The target is a DUF2057 domain-containing protein from Ferrimonas.

Target sequence: MRKLPLATLAAALVLSATASATSLELPKGFYATDVNGQPVSAHATTLELDAGKQVVTLRYANPYIGQRNLHETVVSKPIYVVFTTDGQSNYNLNADIPYHLKDAKAFAKKPKFTIQQDDQQIAYQAYIGNGAVTALLAD

Starting binder sequence: MEEVKRRIKEYFRDKLGKIVKAMAFIYEDRGNYLFEVLDVKGNKYVVSYYKGMVDVVKLPGENDNQ

Predicted starting complex, target first:
């Protein structure tokens, strides 16, 4: 009977199964609501992703405390980020977060950021607002 | 954290006339606490709390398109 090779096969599979899953690290001021249409924890700063084309739904949400205790929170429309992962790398979303409230309001209307793999920028697409959701779903 | 959530729920009830159904913590930074809030009517908000001050931003009906 040839039942002894199963341990060797299992050892090879275990080594393959130890490959790291891919991730996206978010900067402060951004949070995710969905990954590939599935809700995620709003406080998660590292998102677990799969290999291939990924769709991450984000919002910019940042509070500003001004003089005389002025308290205003800047919140963007949904940001749909589409990019391709290798399934094994850790990615970072980076943005120059505005310091001044007026600049933050402008930033929230047109958020500017990069996605990086090992300090190199990679290609992505970003779509803002509910019209963008309709365009994505129509494809 | 539980005290912040309670004060936010009280603010919604007492100042806005709304009942909170769920709260999802987003982050805390330098004493500023952020939550995504859902009321019982299905409206969503981003809420920040800072030293007793509550700021509420209603999210437009993006969920109405889901």
């Amino acid at each position: 009977m040839r039942k002894l090779p199963l341990a060797t096969l299992a050892a090879a599979l275990v080594l393959s199964a130890t490959a790291s899953a891919t991730s996206l690290e978010l900067p402060k001021g951004f949070y995710a609501t969905d990954v590939n249409g599935q809700p995620v924890s709003a406080h998660a700063t590292t998102l677990e992703l799969d290999a291939g084309k990924q769709v991450v739904t984000l919002r910019y949400a940042n509070p500003y405390i001004g003089q005389r205790n002025l308290h205003e929170t800047v919140v963007s429309k949904p940001i749909y980020v589409v990019f391709t992962t290798d399934g094994q790398s850790n990615y970072n979303l980076n943005a120059d977060i505005p310091y001044h409230l007026k600049d933050a309001k402008a930033f929230a209307k047109k958020p500017k950021f990069t996605i990086q793999q090992d300090d190199q920028q990679i290609a992505y697409q970003a779509y803002i607002g509910n019209g963008a959701v309709t365009a994505l779903l129509a494809d | 954290m539980e005290e912040v959530k309670r004060r936010i729920k009280e603010y919604f009830r007492d100042k806005l006339g709304k009942i909170v159904k769920a709260m999802a913590f987003i982050y805390e930074d330098r004493g500023n606490y952020l939550f995504e809030v859902l009321d019982v009517k299905g409206n969503k908000y981003v809420v920040s709390y800072y030293k007793g001050m509550v700021d509420v931003v209603k999210l437009p009906g993006e969920n109405d398109n889901q």

All structures and binding effects described here come from calculation rather than experiment.

## Mutant 1: M53T/Q66F

M53, on the binder's fourth strand, contacts target N69, while the terminal Q66 has no stable partner. M53T/Q66F has a neutral predicted effect, and the parent sequence is retained. T53 hydrogen-bonds to target H71, perhaps offsetting a bond lost between binder S48 and target T73. F66 remains unengaged.

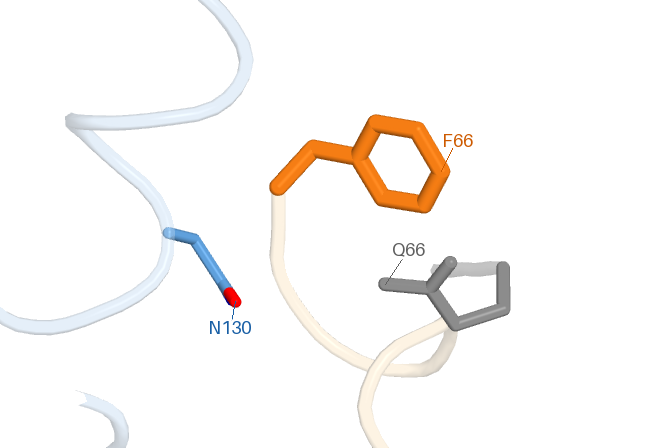
Q66F near target N130, with the old binder overlaid on the new pose, the old side chain gray, the new orange and the target residue blue. The close-ups each come from a single predicted structure, whose polar contacts are dashed; the text goes by what most predictions agree on, which may be fewer bonds.

## Mutant 2: E36L/V46T

On the binder's second strand, E36 hydrogen-bonds to target Y31 and rests against it; on the third, V46 meets target V75. E36L/V46T is strongly disfavored by the calculation. The binder can no longer be placed reliably. Removing a hydrogen-bonding group or making a hydrophobic contact polar could each be responsible.

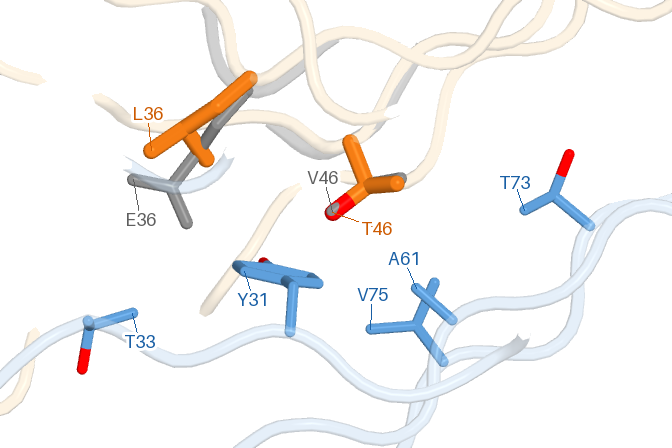
E36L/V46T with target Y31, T73 and V75.

## Mutant 3: Y27M/P60E

The binder's first-strand Y27 contacts target K28 and G29 and hydrogen-bonds to target N62 and the A61 backbone. Binder loop residue P60 has no lasting contact. With Y27M/P60E the modelled interface improves, and this mutant becomes the parent sequence. M27 touches only target K28 and E60 finds no partner, so the contacts do not explain the gain.

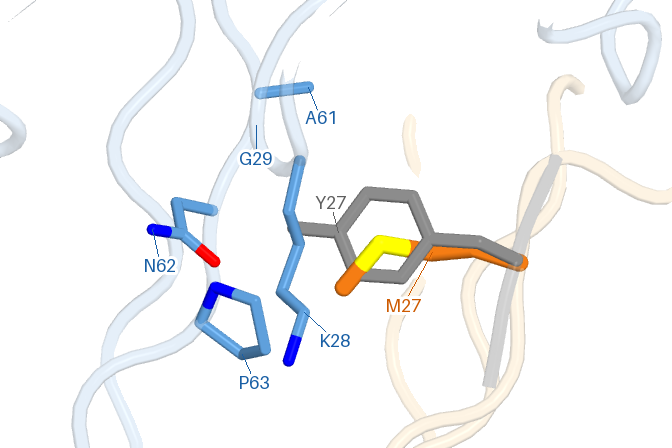
Y27M with target K28, G29, A61 and N62.

## Mutant 4: D29G/M53R

D29G/M53R replaces first-strand D29, which forms a salt bridge with target K28, and M53, which lies against target N69 and H71. The calculation shows no preference, leaving the parent sequence in place. G29 loses the bridge and R53 only grazes its neighbours, suggesting that neither original side chain is essential.

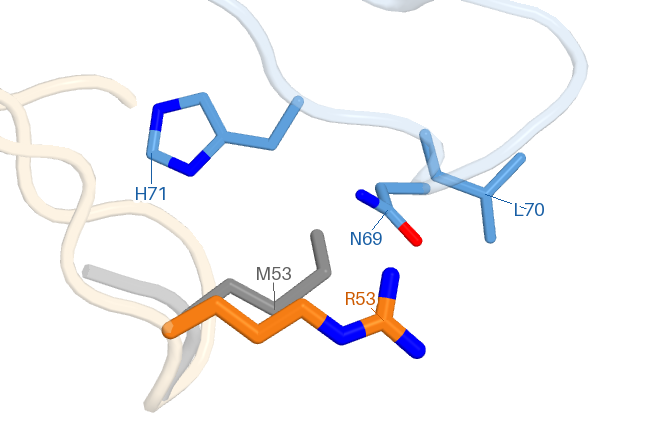
M53R with target N69, L70 and H71.

## Mutant 5: F25I/Y50F

First-strand F25 leans on target H43 and shares a backbone hydrogen bond with it, while third-strand Y50 contacts target I65. F25I/Y50F leaves the modelled interface essentially unchanged and is not adopted. All these contacts persist, probably because they require neither the ring of F25 nor the hydroxyl of Y50.

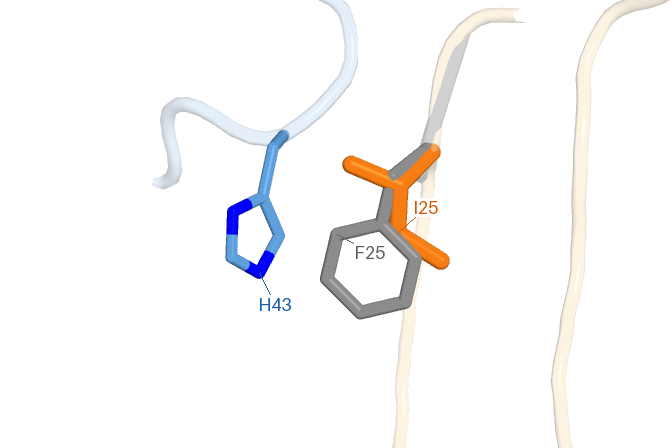
F25I beside target H43.

## Mutant 6: I26L/N63D

Binder I26, on the first strand, sits against target Y31; binder loop residue N63 has no stable partner. The predicted effect of I26L/N63D is strongly negative. L26 reaches target Y31 and A42, but hydrogen bonds from binder F25 to target H43 and from binder S48 to target T73 disappear. Leucine's different branching may displace the strand, although N63D could also contribute.

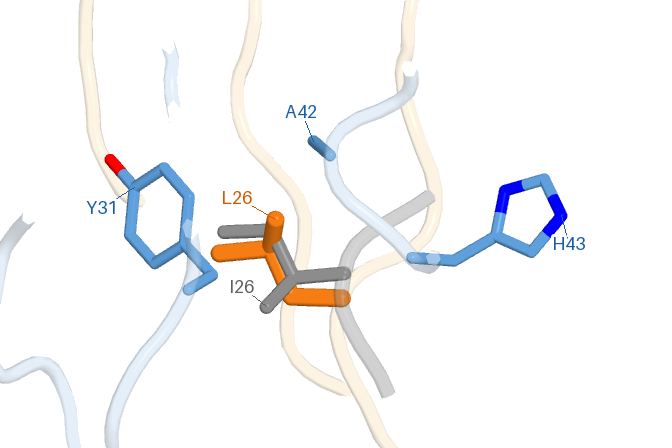
I26L with target Y31, A42 and H43.

## Mutant 7: L34P/V57A

L34P/V57A alters second-strand L34, which covers target A61 and P63, and fourth-strand V57, which covers target T73 and V75. The modelled interface deteriorates sharply. P34 retains only target P63, whereas A57 keeps both partners. Proline lacks a backbone amide hydrogen and probably disturbs the sheet, while alanine offers less hydrophobic surface.

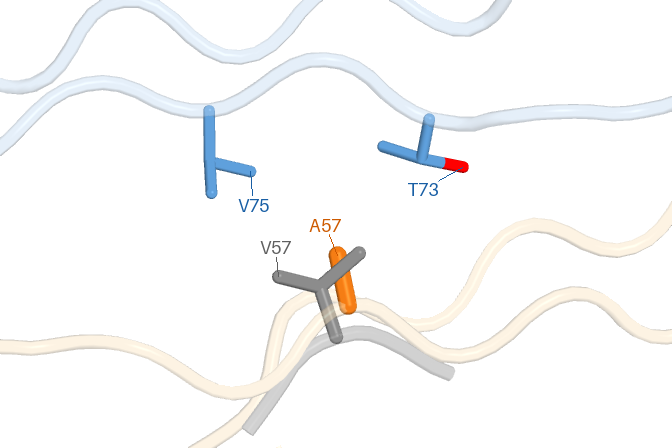
V57A with target T73 and V75.

## Mutant 8: I26M/Y49T

Binder I26 contacts target Y31, and third-strand Y49 only brushes target H71. The calculation disfavors I26M/Y49T. M26 keeps its partner and adds a backbone hydrogen bond to target H43, while T49 stays peripheral. These contacts offer no clear reason for the decline.

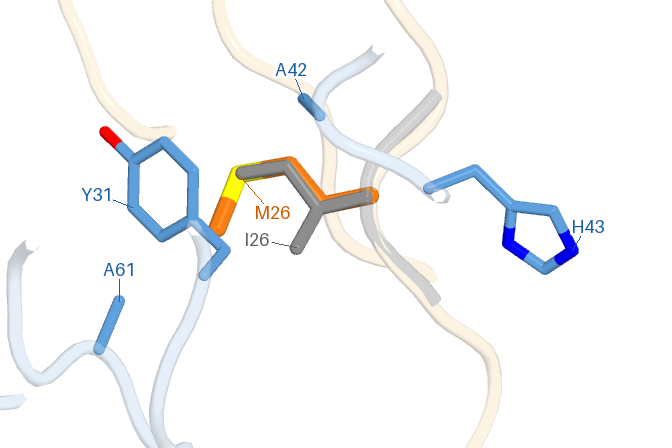
I26M with target Y31, A42 and H43.

## Mutant 9: E36Y/M53G

E36Y/M53G replaces the glutamate bonded to target Y31 and the methionine against target N69 and H71. Its predicted effect is markedly negative. Neither new residue holds a contact, and hydrogen bonds from binder F25 to target H43 and from binder S48 to target H71 are lost. Such scattered losses suggest that the whole sheet shifts.

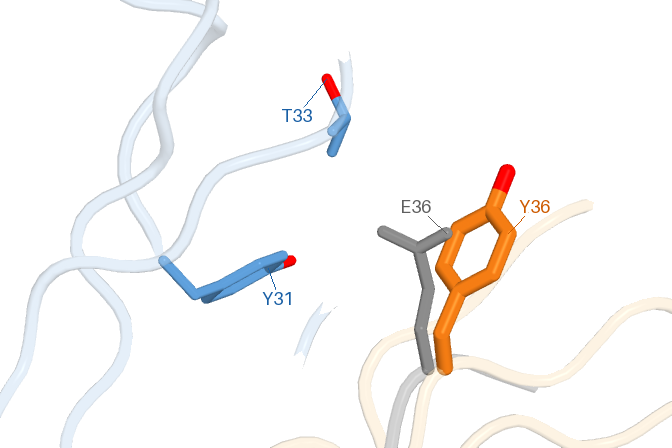
E36Y with target Y31 and T33.

## Mutant 10: D29E/V57E

Binder D29 pairs with target K28, and binder V57 lies over target T73 and V75. D29E/V57E is disfavored by the calculation. E29 preserves the salt bridge, and E57 keeps its neighbours but approaches target E72. Repulsion between like charges, at a site previously filled by a nonpolar group, is a plausible cause.

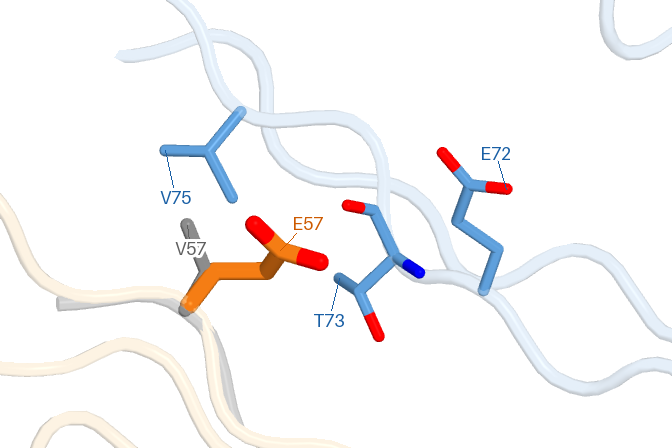
V57E with target E72, T73 and V75.

## Mutant 11: V54A/E62F

In the binder, fourth-strand V54 skims target H71, and loop residue E62 skims target P78 and N130. V54A/E62F makes little difference to the prediction, so the parent sequence stands. A54 remains marginal and F62 has no stable contact, consistent with both positions contributing little in this background.

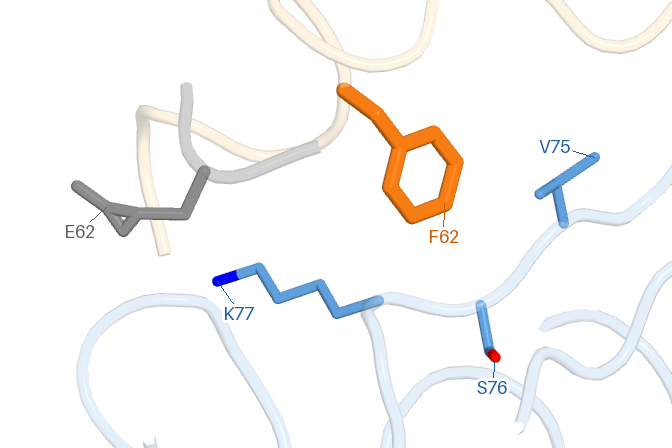
E62F near target V75, S76 and K77, with the old binder overlaid on the new pose.

## Mutant 12: I26V/N32V

Binder I26 meets target Y31, and second-strand N32 meets target P63. I26V/N32V is favored by the calculation, and both substitutions enter the parent sequence. V26 retains its partner, V32 spans target P63 and I65, and binder R30 gains a hydrogen bond to the target P63 backbone. Valine suits both a strand and this nonpolar patch, which may explain the gain, though neither substitution is tested alone.

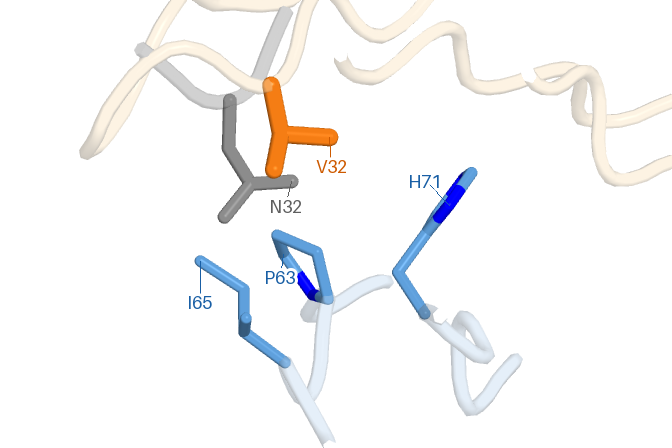
N32V with target P63, I65 and H71.

## Mutant 13: G61D/N63D

In the binder's terminal loop, G61 lightly touches target N130 and N63 is unengaged. The predicted effect of G61D/N63D is negative. D61 contacts target P78 and forms a salt bridge with target R59, while binder E62 loses the bridge it now makes there in the parent sequence. One bridge merely replaces another, possibly at the cost of glycine's flexibility.

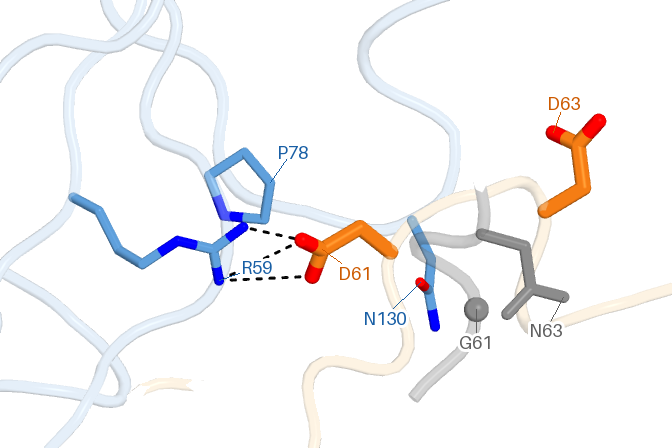
G61D/N63D with target R59, P78 and N130.

## Mutant 14: A24K/Y50E

First-strand A24 grazes target A42, whereas binder Y50 now lies across target I65, N69 and H71. Under A24K/Y50E, the modelled interface deteriorates. K24 stays peripheral, E50 makes only a hydrogen bond to target H71, and binder R30 loses its bond to target P63. Loss of the broad aromatic surface is the likeliest reason.

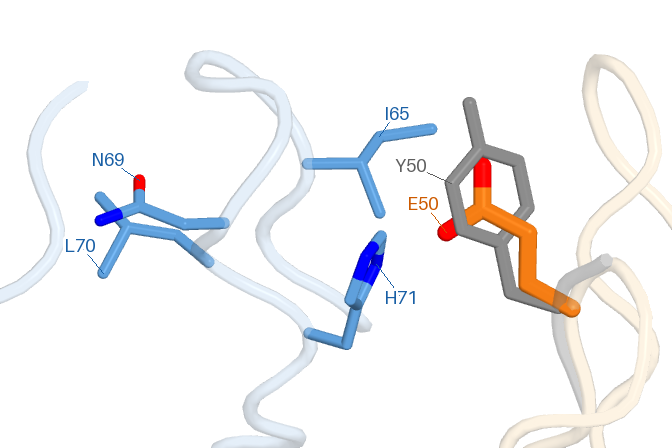
Y50E with target I65, N69 and H71.

## Mutant 15: F25L/E36R

Binder F25 pairs with target H43, and binder E36 now forms a salt bridge with target R59 besides its bond to target Y31. The calculation heavily disfavors F25L/E36R. L25 preserves its contacts, but R36 rests against target Y31 and A42 without either polar interaction. Charge reversal near target R59 probably accounts for much of the penalty.

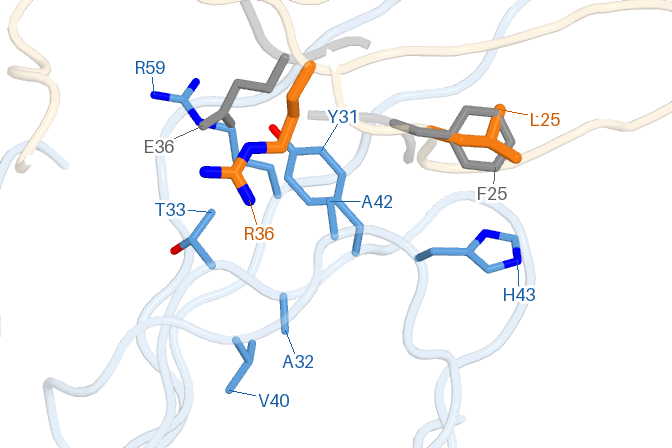
F25L/E36R with target Y31, A42, H43 and R59.

## Mutant 16: K51S/E62M

K51S/E62M changes two binder loop residues: K51 touches target N69, while E62 forms a salt bridge with target R59 and contacts target P78. The predicted effect is negative. S51 keeps its partner but M62 disengages, suggesting that the acid is useful once it reaches target R59.

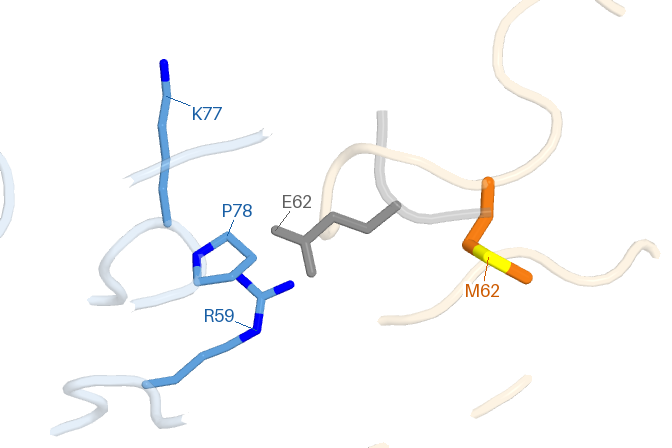
E62M with target R59, K77 and P78.

## Mutant 17: F25S/E36Y

F25S/E36Y removes the ring lying against target H43 and the carboxylate engaging target Y31 and R59. The modelled interface deteriorates severely. No dependable arrangement of the complex emerges, so new contacts cannot be assigned. The result fits a need for binder E36, although serine may also support the first strand poorly.

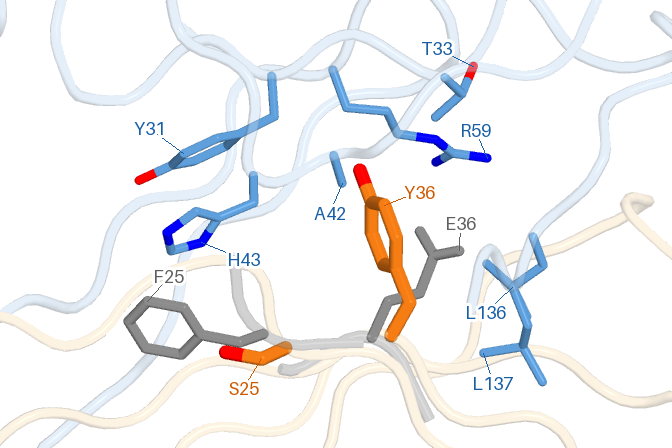
F25S/E36Y with target Y31, H43 and R59.

## Mutant 18: M27W/Y50N

Binder M27 now contacts target P63, and binder Y50 covers target I65, N69 and H71. M27W/Y50N is disfavored in the calculation. W27 adds target N62, but N50 retains only target H71, and binder V32 loses target I65. Uncovering this hydrophobic residue is a likely cost, and tryptophan's bulk may add to it.

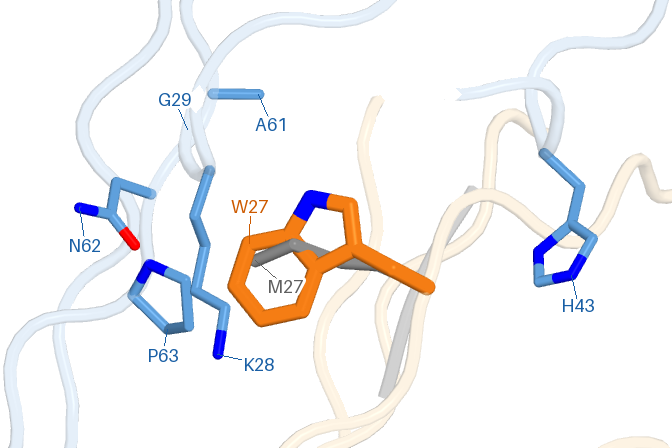
M27W with target K28, N62 and P63.

## Mutant 19: Y49T/L59Q

Binder Y49 scarcely reaches target H71, and binder loop residue L59 rests against target R59. Y49T/L59Q has a strongly negative predicted effect. T49 remains marginal, while Q59 keeps its contact and adds a hydrogen bond to target R59, so the contacts leave the result unexplained. Both mutants containing Y49T fare poorly, hinting that this tyrosine supports the binder's fold.

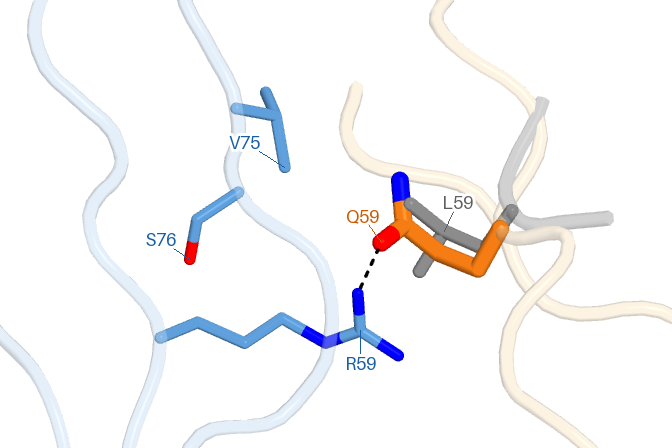
L59Q with target R59, V75 and S76.

## The final design and the target's preferences

The best design carries I26V/Y27M/N32V/P60E, from mutants 3 and 12. The calculation strongly favors it over the starting binder and models its interface with confidence.

Final binder sequence: MEEVKRRIKEYFRDKLGKIVKAMAFVMEDRGVYLFEVLDVKGNKYVVSYYKGMVDVVKLEGENDNQ

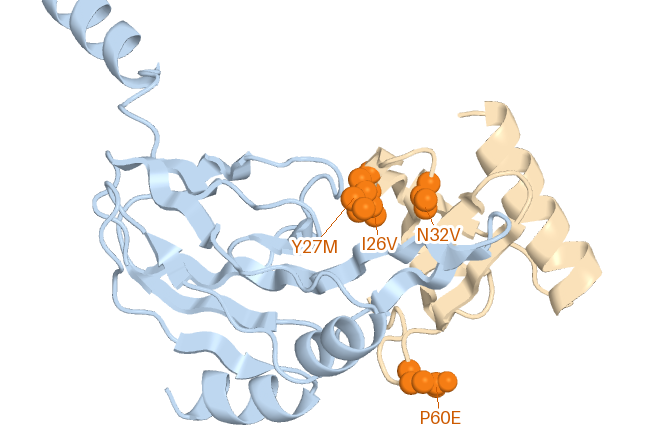
The final complex, with the target pale blue, the binder pale orange and side chains differing from the start as orange spheres.

The predictions favor a binder sheet that combines nonpolar coverage with a few polar anchors. The best-supported anchor is E36, facing target Y31 and R59: every mutant replacing it is strongly disfavored, although each carries a second substitution. The final model also has hydrogen bonds from the F25 backbone to target H43, from S48 to target H71 and T73, and from D55 to the target T73 backbone. Binder E62 appears useful when it reaches target R59, whereas the bridge from D29 to target K28 seems dispensable.

Around these anchors, the favored side chains are compact valines at binder positions 26 and 32, against target Y31 and the P63 and I65 patch respectively, with methionine at 27. Aliphatic residues at binder positions 34, 46 and 57 cover target A61, T73 and V75, and leucine at 59 meets target R59. Position 50 appears to need an aromatic ring over target I65. With the caveat that all substitutions come in pairs, the predictions argue against proline in the second strand, leucine or methionine at 26, threonine at 49, smaller polar residues at 50, and an acid at 57 beside target E72.